The target was (R)-specific enoyl-CoA hydratase, an enzyme that adds water across the double bond of enoyl-CoA substrates. The site was an exposed face of β-strands and an adjoining loop, and the binder was a 122-residue nanobody.

Target sequence: MSNIHIGASASWSKTITMADIRAFAALTGDENPLHVDEAFAQTTRFGRPIAHGMLVASLISTVLSRRLPGPGTIYLSQSLDFVRPVYPGDTITALVEVIEIRDDKPVVTLITRCVNQHGEEVVRGRAVVLAPRT

Starting nanobody: EVQLLESGGGEVQPGGSLRLSCAASGFTISDYFLSWYRQAPGKQREWVSVIAPDGSTNYAESVKGRFTISRDNAKNTLYLQMSSLRAEDTAVYYCTSKDLRGADVDKSPTYWGQGTLVTVKP

The two are predicted to dock like this:
């Protein structure tokens, strides 16, 4: 279990596949043709299907629950800016960094981001979570 | 100070293999986003491969299945194992590192090595 302190960080990476995009579309009902219709996507400025911004951002949840603060973490809030597209085949690294820990409660604020295989930011934001008991 | 020193380049026949090394100092490589790029004469520098802090990897389509990126955290060294080499793989190969932490990752500097030449001969 990571030691929770200001400046602590952790990451988690996944290659996003077309199968993942289709599964997320099926699970959530978000079947916007931009994500799932190759012919439609070819007509857009992206030229290919792109991943749902929310699918990509979901990797932040994985870091929080598996690494820092770790198992038992409860999500309280999350801000998100979607700043670059993610294509099938991209490897996305989600990273979190502790910037504030409350004195009176186990409430932790983290900077959160996702970057692609080229080191370009695709998602940025902040999370507030309730850390598990130490 | 951050330094990256590539080695292992040289001449090789088509179908041959080479292993490139990138010795790092001034930072701990396991915390950084580490990449290989290459630049053939008269061409733009192109991305080849990446290893993320969690150990996940990806490759340019042109090298997928032939090249393997890896690292040895104890030796603070990044590697590129190249096999089934082709004439189009001839280039100067560079290792890079980038810190993904902090307020603005897009403004975080990317550090570059000096490069090592790989020549694939007929």

Numbering runs sequentially along each chain and follows no antibody scheme. In the starting model, the nanobody's CDR2 lay against target S13, T91 and T93, its CDR3 reached across target L95, R113 and V115, and CDR1 and the framework met the target loop around Q117. All structures were predicted, and the effect of each mutation came from comparing computed interfaces, with nothing measured. Each variant was made from, and compared with, the best design so far, called the parent sequence.

## Variant 1: A52F, D99N, L100I, V105I

Binder A52 rested on target T93, while D99 had no steady partner. Binder L100 touched target V115 and hydrogen-bonded through its backbone to target R113, which binder V105 also touched. The variant ranked far lower and could not be placed reliably on the target. Phenylalanine may have been too large for the alanine's space, but no mutation was tested alone.

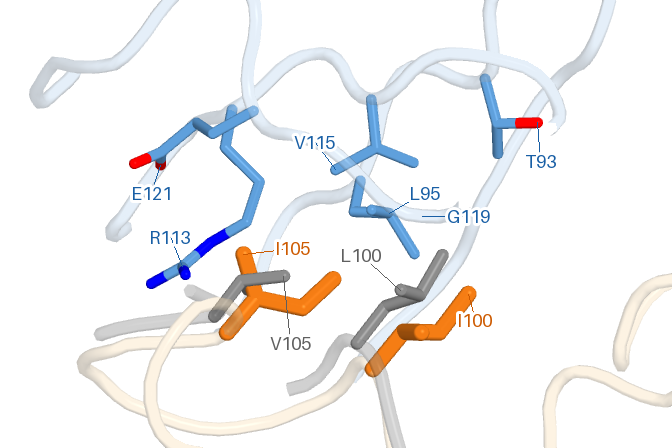
V105I and L100I near target T93, R113 and V115, with old side chains in gray, new ones in orange and target residues in blue. Only one of the repeated predictions is pictured each time, with dashes for its possible hydrogen bonds; the description keeps to bonds found in a majority of the models.

## Variant 2: F33S, V50T, D54S, D106H

Binder F33 and V50 lay against target Q117, binder D54 hydrogen-bonded to target S13, and binder D106 formed salt bridges with target R84 and R124. Predicted affinity was much lower with these replacements. No dependable binding arrangement emerged, perhaps because several parts of the interface were disturbed at once.

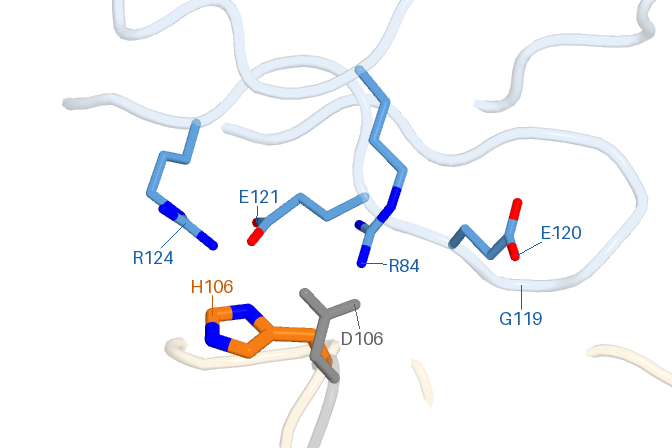
D106H near target R84, E121 and R124, with the variant laid onto the parent's pose.

## Variant 3: V105M

V105, in the binder's CDR3, leaned on target R113. Methionine was computed to be favorable, and this variant became the parent sequence.

The longer side chain kept target R113 and also reached V115 and E121, while binder W47 gained a hydrogen bond to the target's Q117 backbone. Binder D104 no longer sat near the like charge of target E121, although binder D106 lost its salt bridge to target R84. Wider packing and less repulsion probably outweighed that loss.

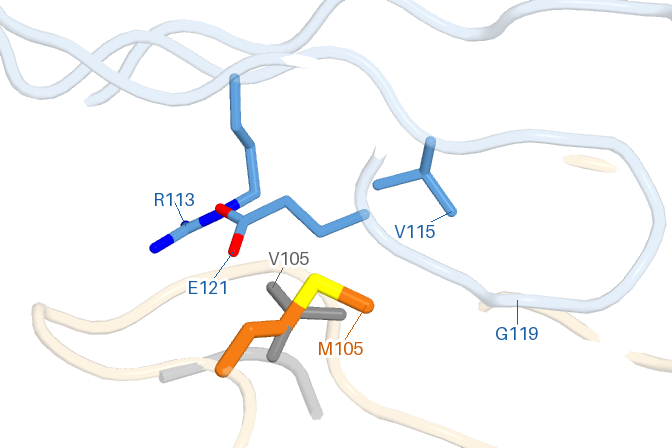
V105M beside target R113, V115 and E121.

## Variant 4: S56N

In CDR2, binder S56 only grazed target S13. With asparagine there, the nanobody was predicted to bind much more weakly. N56 made fuller contact with that serine, and binder D54 and K98 picked up target S11 and G119, respectively, but binder V50 lost target Q117. Accommodating the amide may have shifted the nanobody into a poorer overall fit.

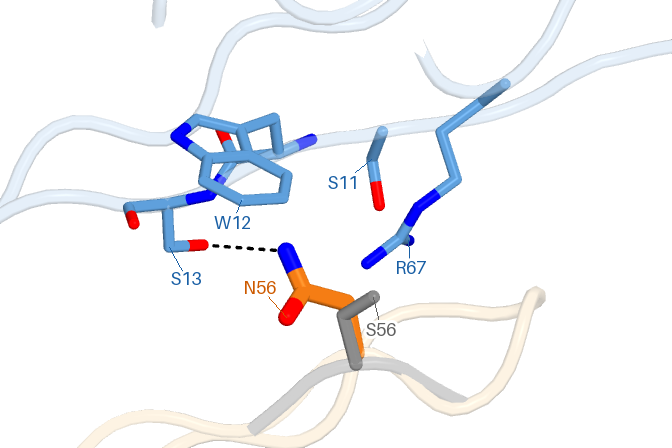
S56N near target S11, W12, S13 and R67, with the old binder laid onto the new pose.

## Variant 5: F33L

The ring of binder F33, in CDR1, sat against Q117 and G119 of the target loop. The leucine variant ranked higher and was carried forward.

L33 only brushed the loop and target T93. Around it, binder Y37 gained a hydrogen bond to target H118, and binder K98 and L100 met target G119 and T93, respectively. Some contacts lapsed, including the hydrogen bond from binder W47. A smaller hydrophobic side chain plausibly let its neighbors settle closer to the target.

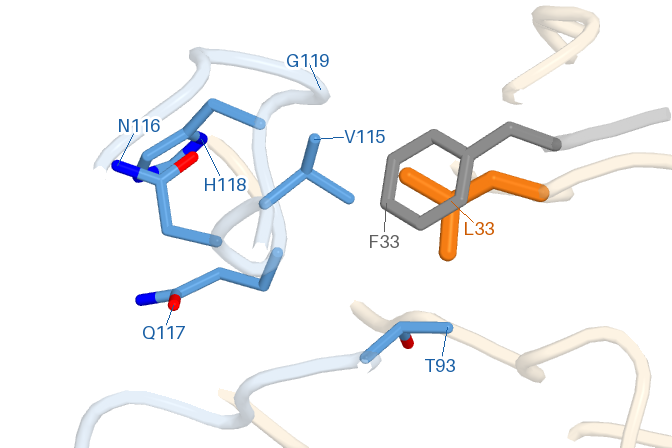
F33L facing target T93, V115 and the loop from N116 to G119.

## Variant 6: R101S

Binder R101 stretched from CDR3 across target S9 and L95. Shortening it to serine was expected to hurt badly. S101 found no lasting partner, and binder L100 lost its backbone hydrogen bond to target R113, despite some new packing nearby. The arginine's long side chain probably both covered the strand surface and steadied CDR3.

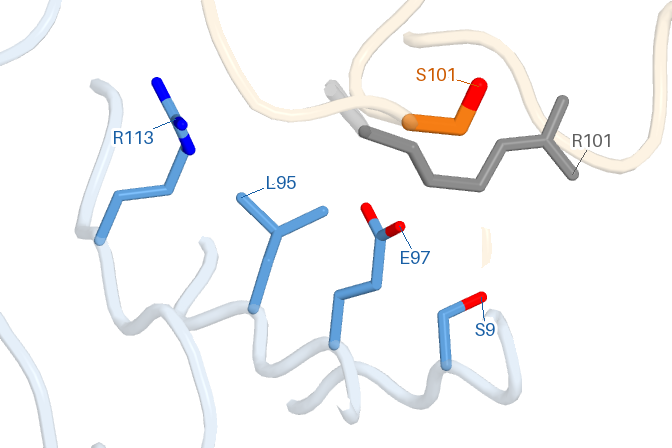
R101S near target S9, L95, E97 and R113.

## Variant 7: D54S, N58I, R101N, M105D

Binder D54 hydrogen-bonded to target S13, and binder N58 to target T91 and the G89 backbone. In CDR3, R101 covered target S9 and L95, while M105 lay against target R113 and E121. The combination was computed to be strongly unfavorable, and its placement was uncertain. Shortening R101 and putting an acid near target E121 were both plausible causes, though their effects could not be separated.

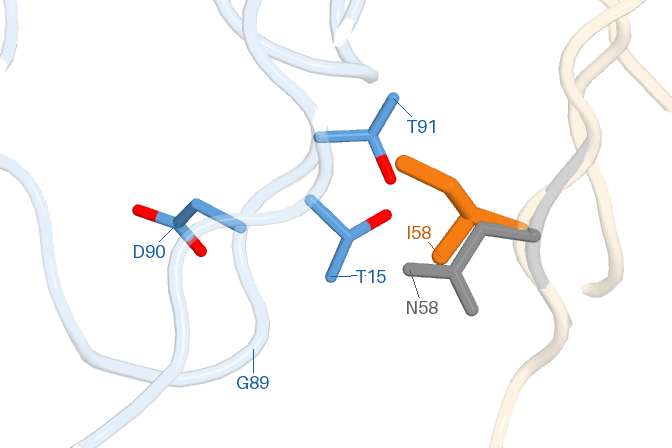
N58I near target T15, G89 and T91, with the variant superimposed on the parent's pose.

## Variant 8: P53L, S56T, M105V, D106S

Binder P53 lightly touched target S11 and T93, and binder S56 skimmed target S13. In CDR3, M105 contacted target R113 and E121, while D106 no longer had a steady partner. Predicted affinity was higher, and this variant became the parent sequence, returning position 105 to valine.

L53 brushed target S11 and L95, T56 settled against target S13, V105 kept the methionine's partners, and S106 stayed free. Binder D54 lost its contact with target W12 and its hydrogen bond to the S13 side chain, but kept the bond to the backbone. Threonine's extra packing or the removal of an acid may have contributed, but neither was isolated.

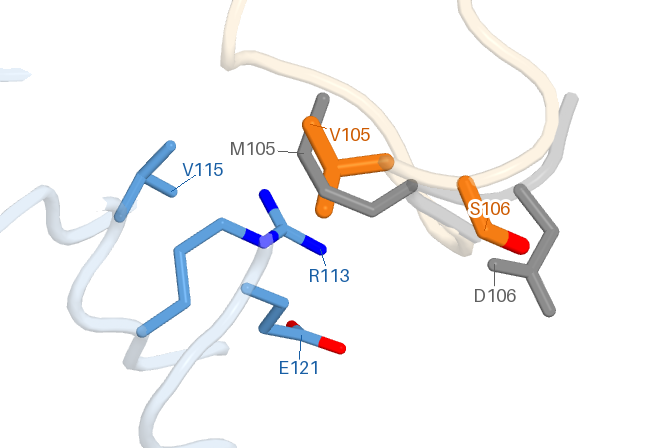
M105V and D106S with target R113, V115 and E121.

## Variant 9: G102H

The backbone of binder G102, in CDR3, hydrogen-bonded to target E97 and R113. The histidine variant ranked lower. It lost the bond to target E97, and binder R101 and V105 lost target S9 and E121, respectively. Glycine probably allowed a backbone shape that a residue with a side chain could not easily adopt.

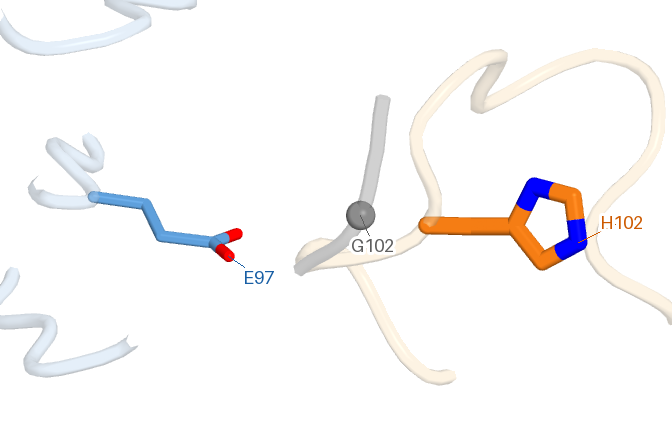
G102H beside target E97.

## Variant 10: V50Q

At the start of CDR2, binder V50 rested against target Q117. Glutamine was computed to be highly unfavorable. It touched the same target residue, so the contacts did not explain the drop. One possibility was the cost of enclosing a longer, polar side chain without a new hydrogen bond to the target.

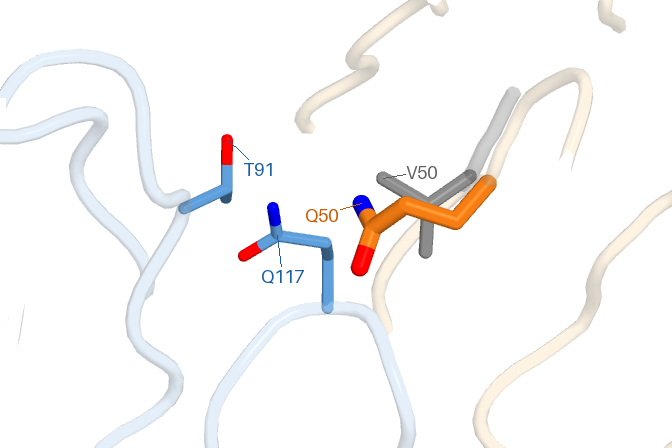
V50Q with target T91 and Q117.

## Variant 11: L53F, D54R, T56N, L100Y

Binder L53 grazed target S11 and L95, while binder D54 and T56 engaged target S13. Binder L100 covered target T93 and V115 and bonded through its backbone to target R113. The variant was predicted to bind far more weakly, and the model found no reliable position for it. Every replacement was larger, so crowding against the strands was a reasonable suspicion.

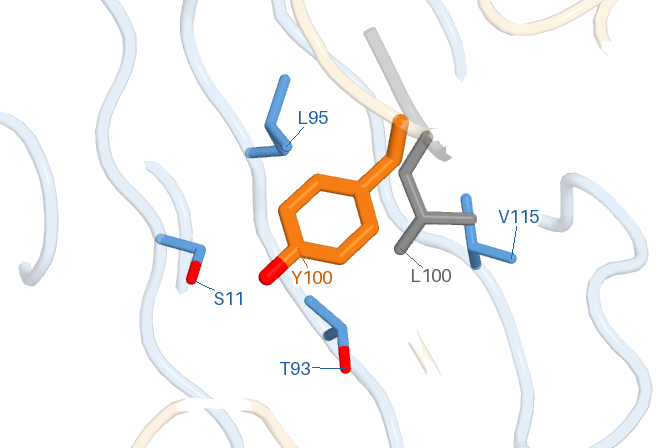
L100Y near target T93, L95 and V115, with the variant laid onto the parent's pose.

## Variant 12: D104W

Binder D104, in CDR3, made only glancing contact with target R113. Predicted affinity was lower with tryptophan. The ring found no steady partner, so it probably added exposed hydrophobic surface while giving up a weak attraction to the arginine.

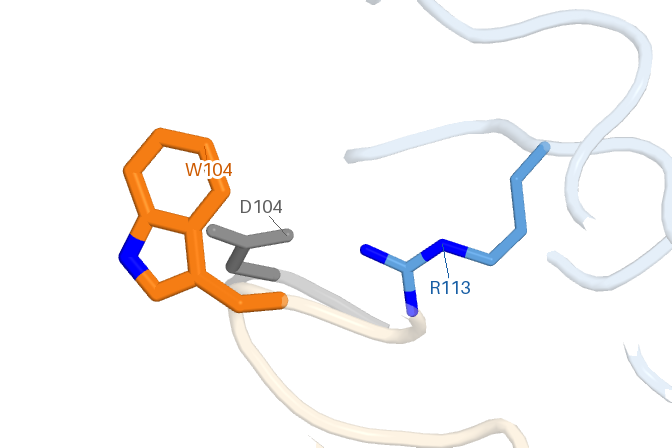
D104W near target R113.

## Variant 13: G102Q

Glutamine replaced binder G102, whose backbone bonded to target E97 and R113. This mutation was expected to hurt. As with histidine, the bond to target E97 disappeared and binder R101 left target S9. The same losses from different side chains suggested that the loop depended on glycine's small size or flexibility.

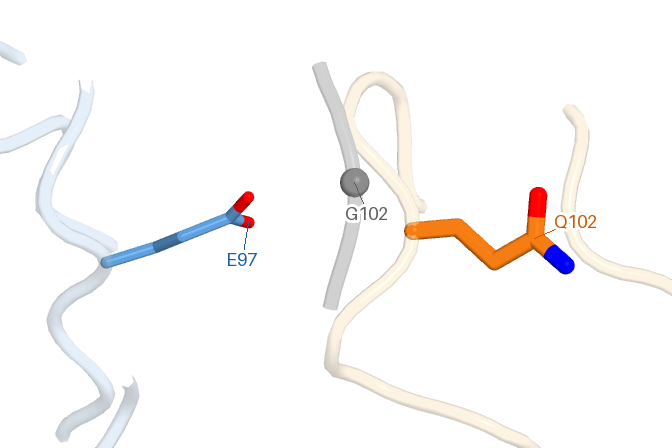
G102Q beside target E97.

## Variant 14: D54L

Binder D54 lay against target S13 and hydrogen-bonded to its backbone. The leucine variant ranked far below the parent sequence. L54 touched R67 on a target helix instead of S13. Leucine's side chain cannot accept a hydrogen bond, so the mutation likely removed a polar anchor that the new contact could not replace.

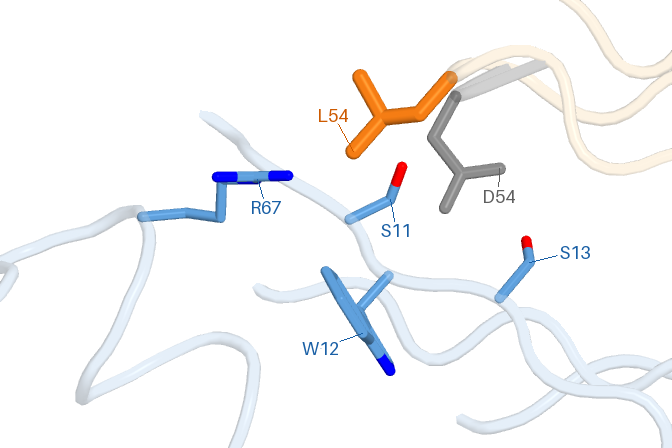
D54L among target S11, W12, S13 and R67.

## Variant 15: N58G

In CDR2, binder N58 hydrogen-bonded to target T91 and the G89 backbone. Predicted affinity was essentially unchanged with glycine, and the parent sequence was kept. G58 only skimmed target T15 and T91. However, binder S35 gained a hydrogen bond to the target's Q117 backbone, and binder V50 and D54 reached target T91 and W12, respectively. These gains may have offset the lost bonds.

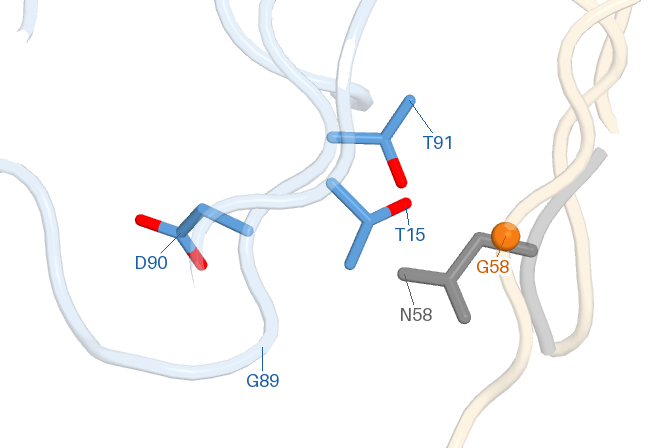
N58G near target T15, G89, D90 and T91.

## Variant 16: L53F, T56N, L100I, A103L

Binder L53 brushed target S11 and L95, and binder T56 touched target S13. In CDR3, L100 covered target T93 and V115, and the A103 backbone bonded to target R113. Together, the mutations were computed to be strongly unfavorable.

Several contacts nevertheless grew: F53 pressed more fully on the same partners, N56 hydrogen-bonded to target S13, I100 added target L95, and L103 met target I111. Position 103 lost its backbone bond, however, and binder R101 lost target S9. Those losses may have mattered, as may N56, which had fared poorly alone.

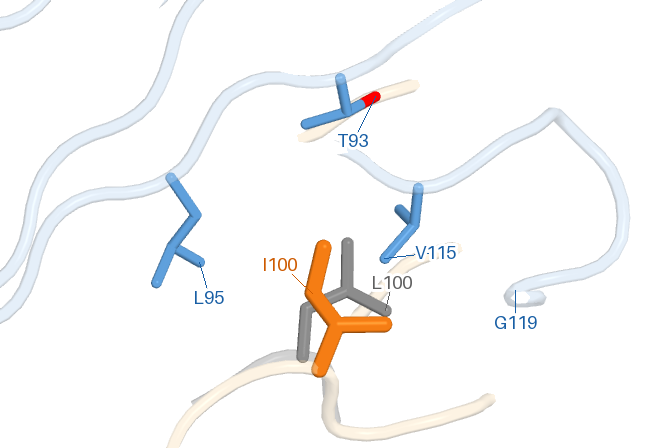
L100I with target T93, L95, V115 and G119.

## Variant 17: L33M, L100Y, A103E, V105D

Binder L33 lightly touched the target loop, and binder L100 sat on target T93 and V115. The binder's A103 backbone bonded to target R113, while its V105 contacted target R113 and E121. Predicted affinity was far lower, and no trustworthy complex emerged. Tyrosine may have crowded the strands, or target E97 and E121 may have repelled the new acids.

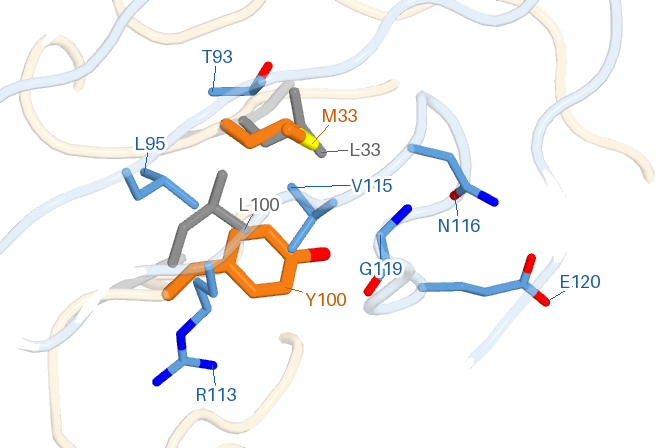
L100Y and L33M near target T93, V115, N116 and G119, with the variant superimposed on the parent's pose.

## The final design

Variant 8 was the best design overall. It differed from the start by F33L, P53L, S56T and D106S, ranked far higher, and had a confidently predicted interface.

Final nanobody: EVQLLESGGGEVQPGGSLRLSCAASGFTISDYLLSWYRQAPGKQREWVSVIALDGTTNYAESVKGRFTISRDNAKNTLYLQMSSLRAEDTAVYYCTSKDLRGADVSKSPTYWGQGTLVTVKP

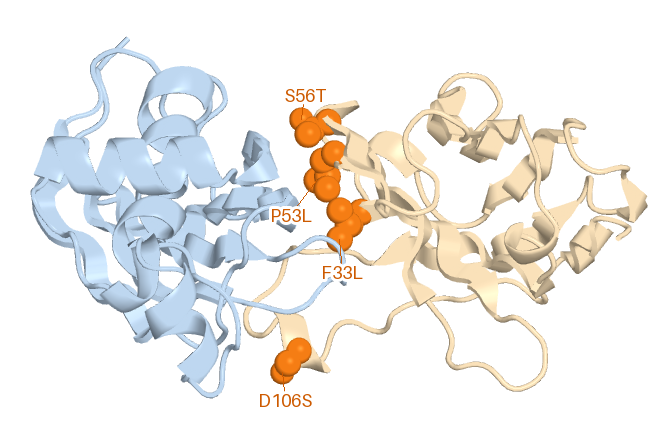
The whole final complex, with the target in pale blue, the binder in pale orange and side chains that differ from the start as orange spheres.

## What the predictions favored

The predictions favored a CDR3 held to target R113 by backbone hydrogen bonds from binder L100, G102 and A103, with glycine at 102 also reaching target E97. The long side chain of binder R101 covered target S9 and L95, and binder L100 covered target T93 and V115. Binder position 105 suited a hydrophobic residue: methionine ranked above valine in a direct comparison, although the best design carried valine.

In CDR2, the predictions favored aspartate at 54 against the target's S13 backbone, compact valine at 50 against target Q117, and serine or threonine over asparagine at 56. The hydrogen bonds of binder N58 appeared replaceable. At the target loop, where framework Y37 and W47 held target H118, leucine at binder position 33 was preferred to phenylalanine.

The mutations to avoid were those that shortened binder R101, gave G102 a large side chain, made D54 hydrophobic, made V50 longer and polar, or put tryptophan at 104. Aromatic residues at binder positions 52, 53 and 100, and acids at 103 and 105, appeared only in combinations that ranked far lower, so the case against each was less certain.